Antibody Fv variants against bacterial polyhydroxyalkanoic acid synthase

The target is bacterial polyhydroxyalkanoic acid synthase, possibly a single domain of it: MPAISIKRRHKLDHKKAKAAAEKIARDLNKRFDLAYKWEGDHIAFERPGLSGSMHVGKTDVRLDVELSFLLFALKGPIEQQINKELDALFGKA

The starting Fv, numbered sequentially along its heavy chain (HC) and light chain (LC): VH: QVQLVQSGAEVKKPGSSVKVSCKASGGNFKDFLFHWVRQAPGQGLEWMGIIFPLMDVPYYNQRFKGRVTITADESTSTAYMELSSLRSEDTAVYYCARTNVADDDNKGLEVWGQGTLVTVSS VL: DIVMTQTPLSLSVTPGQPASISCRSSQSLVDSQGNTLLHWYLQKPGQSPQLLIYEVSKRASGVPDRFSGSGSGTDFTLKISRVEAEDVGVYYCMQNVDAPGTFGQGTKLEIK

Predicted complex (target, then binder):
């Protein structure tokens, strides 16, 4: 059951949307030590205590994040930070 | 071996601020949550707040009403707690402690620093 | 905030005899995964607290098997089967199922 679920519309063609998603995945890998792997149109993310997936659709992106219960108090601040990242690359919802 | 080494004792005047450091060694700094807990003389333990340094995300006990700032510096593996507008009631030993988010078990505050005495007197 | 209540607040024990400390919480300490996030700490004189028991009954590394924890829901107990001189100090129960984390008032254990 994902702790955080976010959807953003985009107007990029699908190839450009996947390129933008790859850039996010690389930034998350560097900043948060999140390993990532493409599987078709989605990216799976993983590290100890935190995991998720980003589905890159033709008109939107969907991000689901799982948090260890140890991070429960921090869910709100984490969601805010993720929304800032998505705003920067895909624009505000 | 995992260790948390805190900065030395401090004597402060009312109205000033104090910043206590907590240097971590052993393990991967990105895997830890850092807690701050204080203990007034002869009293019990009071939880002050927490930070996840990897994401730079803190949470504060509302009892301190914005007087507490908790930060971390990954490059030096050091967490910090700053308490402002000090009062005599803030005289206490301040502890840092950590939780490993990579652990399958929830061990609470598994590893503790040695404590830092902060004395607030006029 | 979850209130943690310990009894007794002070305990004087003859060496070799058992000791028992109760901790009660104002609400359930069971998380969404079914784990019970109740921990016990010992603070020996002049020292930092140290983890003794986690998740109700699991002994931390290096903790002798004379220490045991039990309980469920809101009622928990720490038992020492045979008290030794090195066991003196203040015992705290603690929860981190909900923020802020909270501690009991402490139970001071002394040797008679």
């Amino acid at each position: 059951m994902p702790a955080i679920s976010i959807k953003r519309r985009h107007k990029l063609d699908h190839k450009k949307a996947k390129a933008a998603a790859e850039k996010i995945a690389r930034d998350l890998n560097k900043r948060f030590d999140l390993a990532y792997k493409w599987e078709g149109d989605h990216i799976a993310f993983e590290r100890p205590g935190l995991s998720g997936s980003m589905h890159v659709g033709k008109t939107d992106v969907r991000l689901d994040v799982e948090l260890s219960f140890l991070l429960f108090a921090l869910k709100g601040p984490i969601e805010q930070q993720i929304n800032k990242e998505l705003d920067a690359l895909f624009g505000k919802a | 071996q995992v260790q948390l080494v805190q900065s030395g004792a401090e004597v402060k005047k009312p109205g000033s601020s104090v910043k206590v450091s907590c240097k971590a060694s052993g393990g991967n700094f990105k895997d830890f949550l850092f807690h701050w807990v204080r203990q007034a003389p002869g009293q019990g333990l009071e939880w002050m707040g927490i930070i996840f340094p990897l994401m730079d995300v803190p949470y504060y006990n509302q009892r301190f009403k914005g007087r507490v700032t908790i930060t971390a510096d990954e490059s030096t593996s050091t967490a910090y707690m700053e308490l402002s507008s000090l009062r005599s009631e803030d005289t206490a030993v301040y502890y840092c402690a950590r939780t490993n988010v990579a652990d399958d078990d929830n061990k609470g505050l598994e590893v503790w620093g040695q404590g830092t005495l902060v004395t607030v007197s006029s | 905030d979850i209130v943690m209540t310990q009894t007794p607040l002070s305990l004087s024990v003859t060496p070799g005899q058992p000791a028992s400390i109760s901790c009660r919480s104002s609400q359930s300490l069971v998380d969404s995964q079914g784990n019970t996030l109740l921990h016990w700490y010992l603070q020996k004189p002049g020292q930092s607290p140290q983890l003794l028991i986690y998740e109700v009954s699991k002994r931390a590394s290096g903790v002798p098997d004379r220490f045991s924890g039990s309980g469920s829901g809101t009622d928990f107990t720490l038992k020492i089967s045979r008290v030794e001189a090195e066991d003196v100090g203040v015992y705290y129960c603690m929860q981190n199922v909900d923020a802020p984390g909270t501690f009991g008032q402490g139970t001071k254990l002394e040797i008679k």

All structures and binding outcomes here come from computational prediction, and none has been measured.

The first trial, HC p.Leu33Met, produces weaker predicted binding. In the starting design, which is the first baseline, HC Leu33 in CDR-H1 rests against target Leu70 and Leu71. The variant cannot be placed reliably on the target, so its contacts are unknown. A compact, branched leucine may fit this hydrophobic pair better than a flexible methionine.

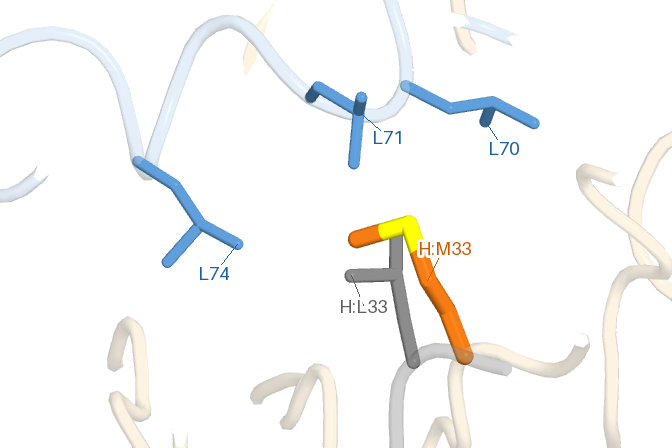
HC p.Leu33Met, with the old side chain in gray, the new one in orange, and target Leu70, Leu71 and Leu74 in blue. In every panel, a dashed line is a polar contact in that particular model; some don't hold up in repeat predictions, and the text doesn't count them.

In mutant HC p.Asp31Asn, predicted binding is greatly enhanced. HC Asp31 in CDR-H1 forms a salt bridge with target Arg47, whereas asparagine hydrogen-bonds to that arginine and also lies against target Pro48. HC Phe52 loses its contact with target Leu74. The neutral amide may be easier to bury beside a proline than a charged carboxylate. This variant becomes the baseline.

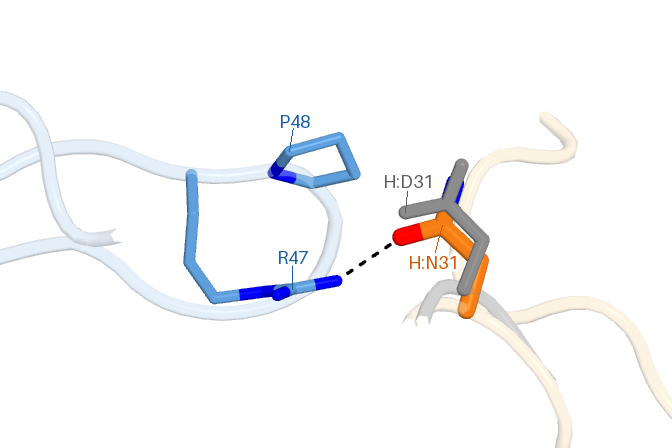
HC p.Asp31Asn beside target Arg47 and Pro48.

With HC p.Phe52Gly, the computed affinity for the target falls sharply. The CDR-H2 phenylalanine sits against target Leu71, while glycine only grazes target Leu74. HC Trp47, Ile50 and Tyr59 pick up target Phe72, Leu74 and Pro77 respectively, and HC Val57 loses target Leu74. The rearrangement apparently cannot make up for the missing ring.

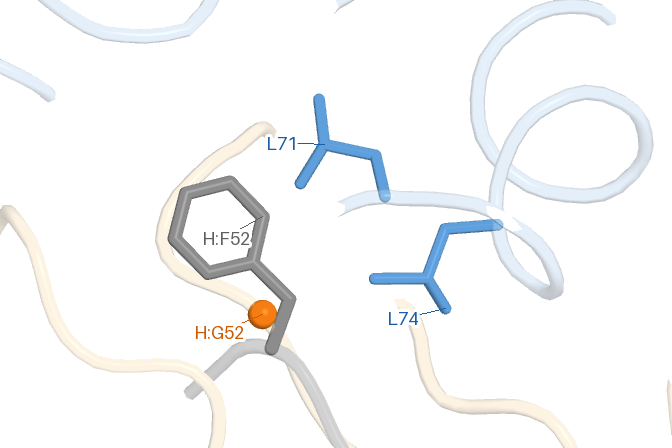
HC p.Phe52Gly beside target Leu71 and Leu74.

Between the baseline and a variant combining HC p.Phe52Tyr and HC p.Asp105Ser, the better predicted binder is the baseline. HC Tyr52 keeps target Leu71 and adds a hydrogen bond to target Arg47, while position 105 in CDR-H3 remains marginal. The backbone hydrogen bond from HC Lys30 to target Arg47 disappears, as does the contact of LC Leu37 with target Phe69. This trial alone cannot assign the loss to either substitution.

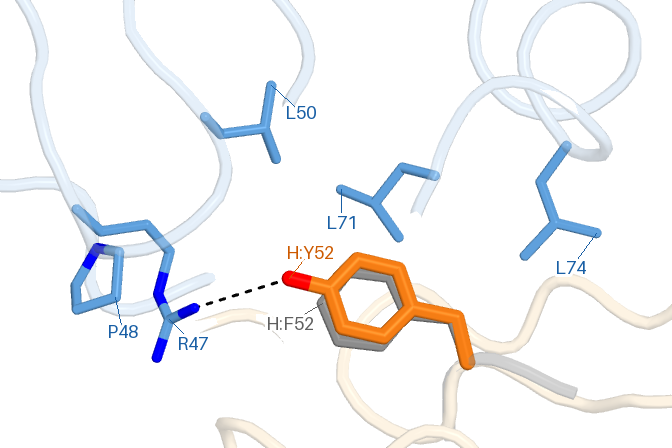
HC p.Phe52Tyr among target Arg47, Pro48, Leu50, Leu71 and Leu74.

What HC p.Asn106Thr produces is much weaker modelled binding. HC Asn106 in CDR-H3 lies against target Phe69 and Leu70, but threonine holds no lasting contact. HC Thr99 also loses target Leu70 and HC Lys30 loses target Asp33, although HC Val101 gains a backbone hydrogen bond to target Ser68. Poorer coverage of the target's hydrophobic loop is a likely cause.

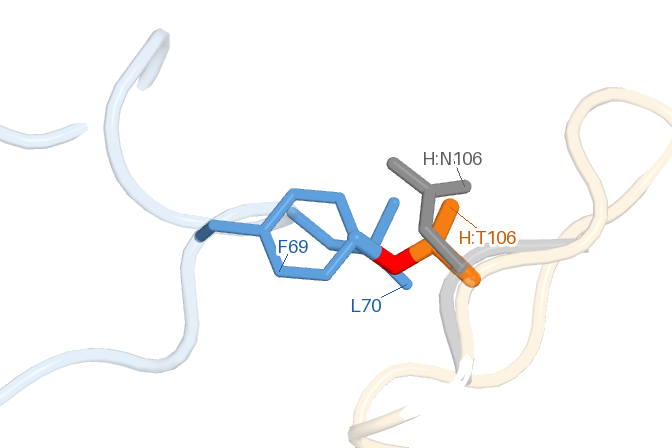
HC p.Asn106Thr beside target Phe69 and Leu70.

In the single mutant HC p.Phe52Tyr, predicted binding is diminished. Tyrosine retains target Leu71, reaches target Leu74 and hydrogen-bonds to target Arg47. Meanwhile target Phe69 gains LC Asp31 as a partner and loses HC Asn106. The added contacts do not explain the decline, though burying a hydroxyl in this largely nonpolar spot may cost more than its hydrogen bond returns.

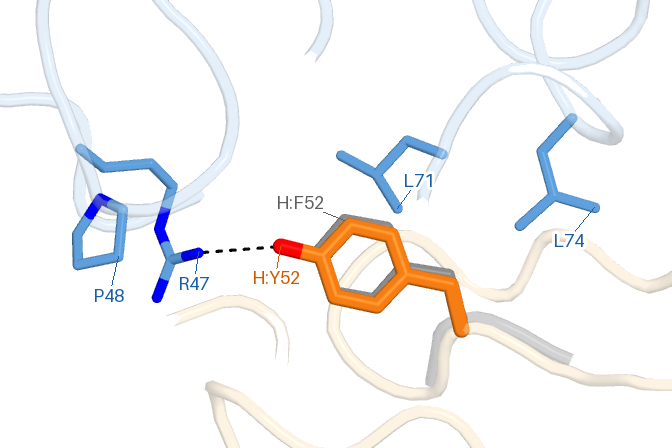
HC p.Phe52Tyr with target Arg47, Pro48, Leu71 and Leu74.

With HC p.Tyr59Glu, the expected affinity stays about where it was. Both side chains at this CDR-H2 position only skim target Ala73 and Leu74, and glutamate also brushes target Pro77. Elsewhere HC Ile50 meets target Leu74, and LC Ser32 and Gln33 engage target Met1, without evident benefit. The substitution is not carried forward.

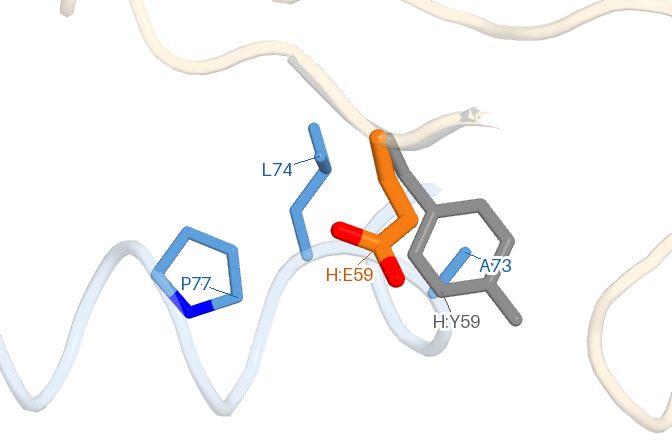
HC p.Tyr59Glu near target Ala73, Leu74 and Pro77.

Of the baseline and the HC p.Lys30Phe variant, the baseline is predicted to bind better. This CDR-H1 position keeps its backbone hydrogen bond to target Arg47, but its side chain moves from target Asp33 to target Phe32, which loses HC Met55. The ring may merely displace an existing hydrophobic partner while giving up a positive charge near the aspartate.

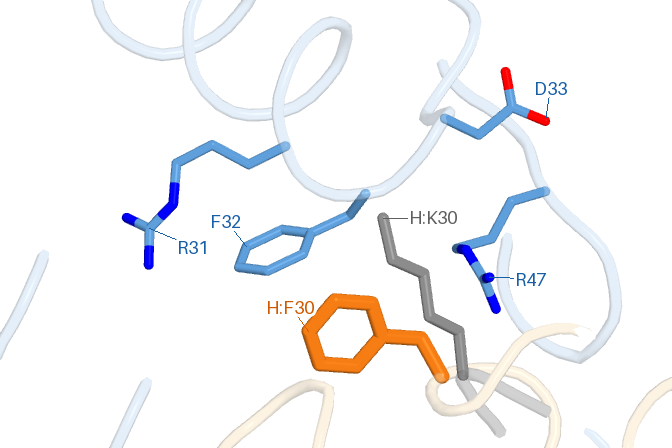
HC p.Lys30Phe among target Arg31, Phe32, Asp33 and Arg47.

Together, HC p.Phe52Val and HC p.Val57Tyr produce much weaker predicted binding. In the baseline, HC Phe52 covers target Leu71, and HC Val57 fits against Leu74, Pro77 and Ile78 on a target helix. The variant yields no trustworthy arrangement of the complex. Shrinking one CDR-H2 side chain while enlarging the other may spoil the fit, but their effects cannot be separated.

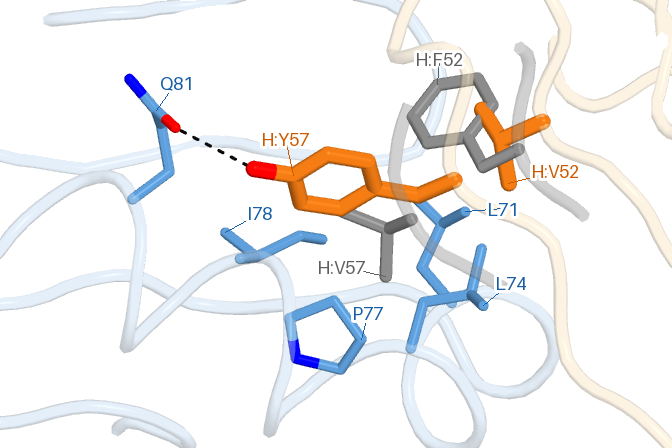
HC p.Phe52Val and HC p.Val57Tyr with target Leu71, Leu74, Pro77, Ile78 and Gln81.

In mutant HC p.Asp105Pro, computed binding is diminished. The aspartate hardly reaches target Phe69 and Leu70, while proline settles against target Ser68. Contacts are lost between HC Lys30 and target Asp33, HC Leu54 and target Arg47, and HC Val101 and target Leu71. Proline restricts the backbone, so it may reshape CDR-H3 and shift the wider interface.

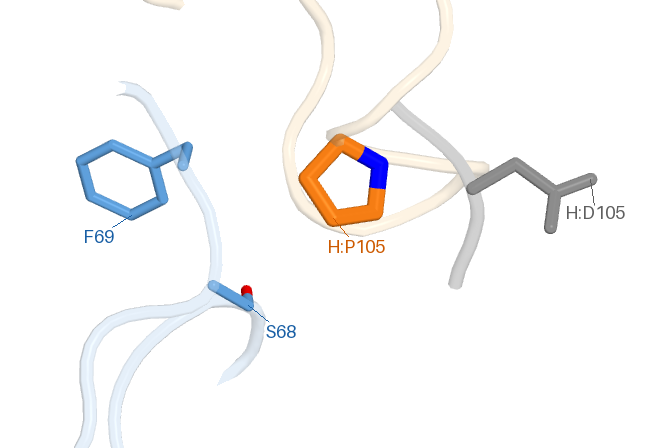
HC p.Asp105Pro near target Ser68 and Phe69, with the old binder laid onto the new pose.

With HC p.Leu54Gln, the predicted affinity falls. HC Leu54 in CDR-H2 touches both target Phe32 and Arg47, while glutamine keeps only the phenylalanine. HC Ala102 also loses target Pro48. A nonpolar side chain probably suits the space between an aromatic ring and the arginine's aliphatic stem better than an amide does.

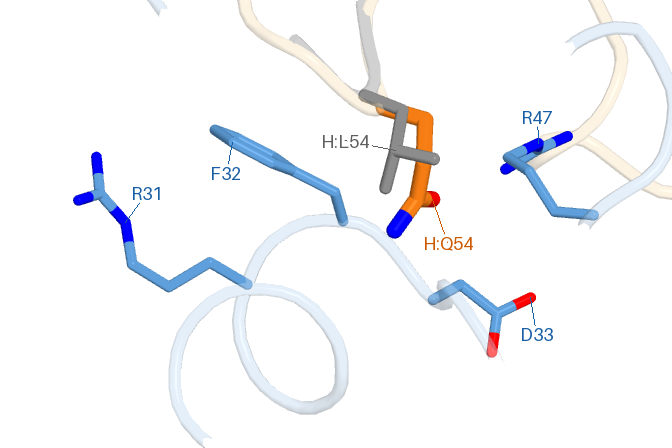
HC p.Leu54Gln among target Arg31, Phe32, Asp33 and Arg47.

Of the baseline and the HC p.Asn100Asp variant, the better modelled binder is the variant. Either residue at this CDR-H3 position makes only glancing contact with target Leu70, though HC Ile50 now rests on target Leu74. The local contacts do not explain the gain, which may come indirectly from charge or loop shape. The substitution joins the baseline.

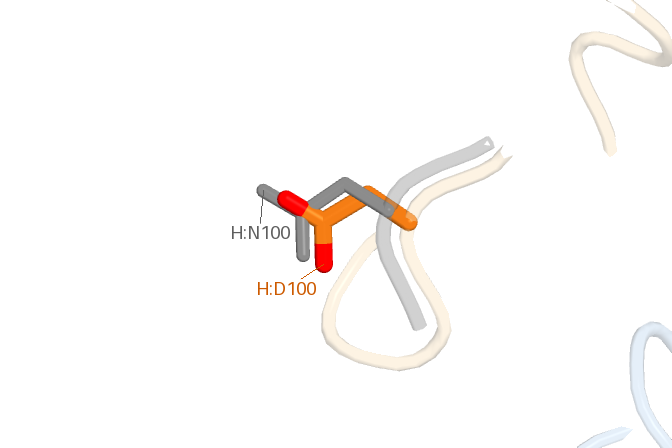
HC p.Asn100Asp, with no target residue close enough to be drawn.

What LC p.Gln33Asn produces is essentially unaltered predicted binding. In the current baseline, this CDR-L1 glutamine only brushes target Phe69, and the shorter asparagine sits more closely against it. The closer contact brings no clear advantage, so the baseline keeps glutamine.

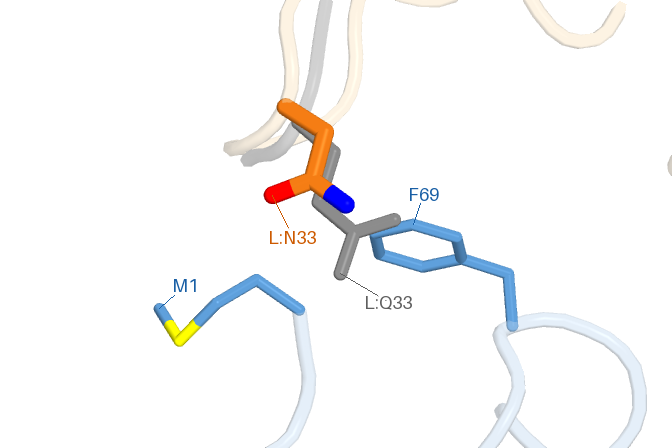
LC p.Gln33Asn near target Met1 and Phe69.

In mutant LC p.Leu37Ile, predicted binding is roughly preserved. The CDR-L1 leucine contacts target Phe69, whereas isoleucine has no consistent target partner, and HC Val57 gains target Ile78. Either the changes offset each other or the leucine contributes little. The baseline is unchanged.

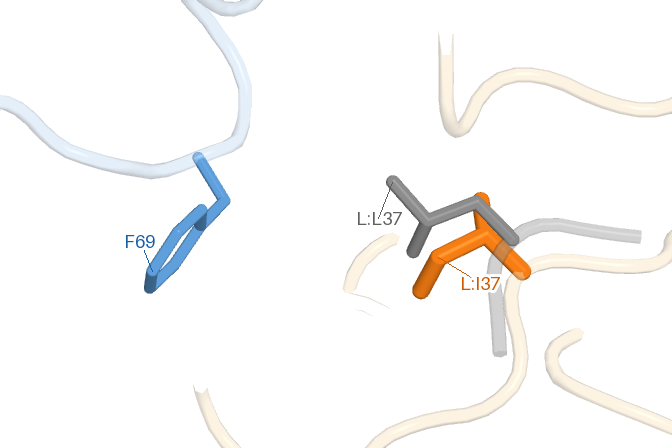
LC p.Leu37Ile beside target Phe69.

With HC p.Pro58Phe, the computed affinity rises. Proline and phenylalanine alike only graze target Leu74 and Pro77, but neighbouring HC Val57 gains contact with target Ile78. Replacing proline may let CDR-H2 settle better on the helix, although the same contact appears in the previous trial without a net gain. This variant becomes the baseline.

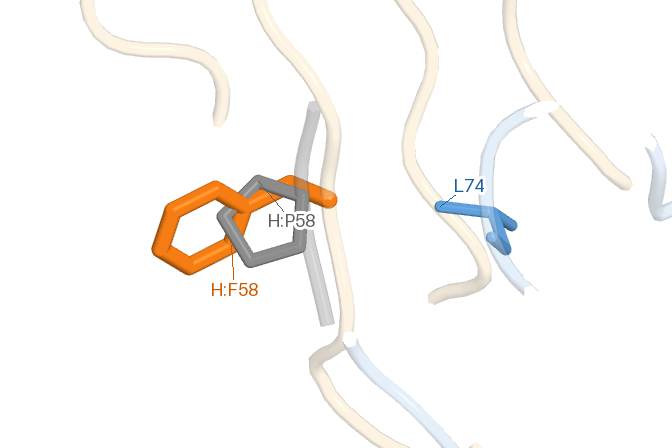
HC p.Pro58Phe near target Leu74.

Between the baseline and a variant carrying LC p.Leu37Tyr and LC p.Gly101Tyr, the better predicted binder is the variant. LC Leu37 has no stable contact in this baseline, and tyrosine there reaches target Phe69. In CDR-L3, LC Gly101 skims target Phe72, while its replacement skims target Leu70 and Ala73. HC Trp47 and LC Asn96 lose target Phe72, and HC Tyr59 loses target Ala73. The new aromatic contact may help, but neither substitution is tested alone. Both are carried forward.

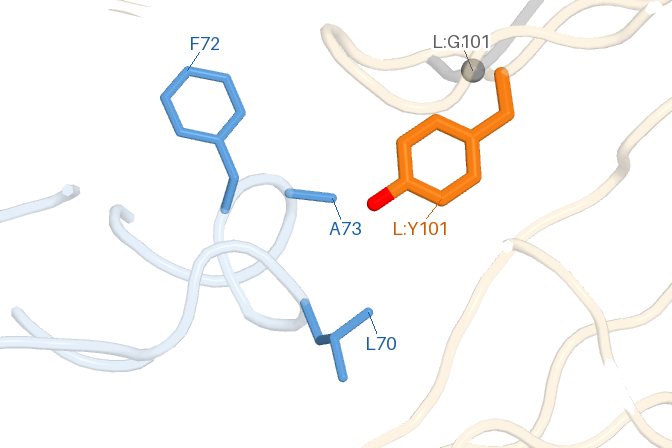
LC p.Gly101Tyr near target Leu70, Phe72 and Ala73.

Pairing HC p.Leu54Ile with HC p.Asp103Pro produces about the same modelled binding. Like leucine, isoleucine touches target Phe32 and Arg47, consistent with a preference for nonpolar bulk here. Proline in CDR-H3 gives up the aspartate's faint contact with target Leu70, which HC Thr99 now meets. The pair is not kept.

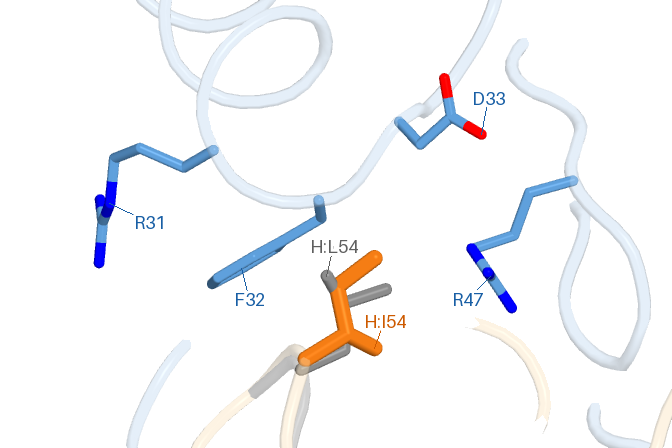
HC p.Leu54Ile among target Arg31, Phe32, Asp33 and Arg47.

The best design of the series carries HC p.Asp31Asn, HC p.Pro58Phe, HC p.Asn100Asp, LC p.Leu37Tyr and LC p.Gly101Tyr. It is predicted to bind far better than the starting Fv, and its interface is modelled with confidence.

Its sequence: VH: QVQLVQSGAEVKKPGSSVKVSCKASGGNFKNFLFHWVRQAPGQGLEWMGIIFPLMDVFYYNQRFKGRVTITADESTSTAYMELSSLRSEDTAVYYCARTDVADDDNKGLEVWGQGTLVTVSS VL: DIVMTQTPLSLSVTPGQPASISCRSSQSLVDSQGNTYLHWYLQKPGQSPQLLIYEVSKRASGVPDRFSGSGSGTDFTLKISRVEAEDVGVYYCMQNVDAPYTFGQGTKLEIK

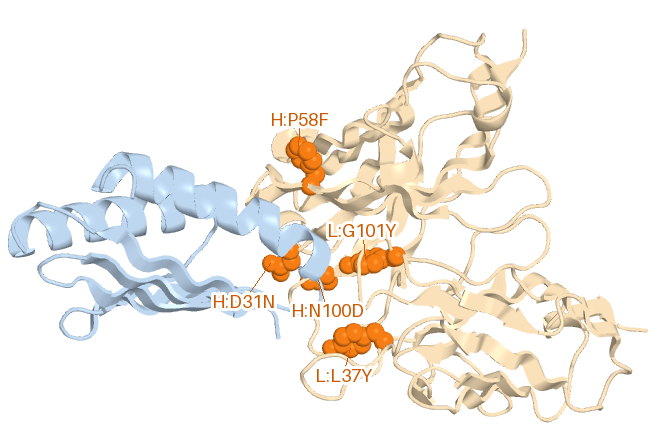
The whole final complex, with the target in pale blue, the binder in pale orange, and side chains that differ from the start as orange spheres.

Against this target, the predictions favor hydrophobic coverage of the Phe69 to Leu71 loop and the helix that follows. That means leucine at HC 33 against target Leu70 and Leu71, phenylalanine at HC 52 and valine at HC 101 against target Leu71, and nonpolar HC Ile50, Met55 and Val57 along target Leu74, Pro77 and Ile78. HC Asn106 is preferred to threonine beside target Leu70. Around target Arg47, they favor a neutral amide at HC 31, lysine at HC 30 with its backbone hydrogen bond, and a branched aliphatic residue at HC 54 that also reaches target Phe32.

HC Phe58 and Asp100 are favored despite little direct contact, and LC Tyr37, against target Phe69, is favored together with LC Tyr101. The predictions argue against removing or hydroxylating the ring at HC 52, and against methionine at HC 33, phenylalanine at HC 30, glutamine at HC 54 and proline at HC 105.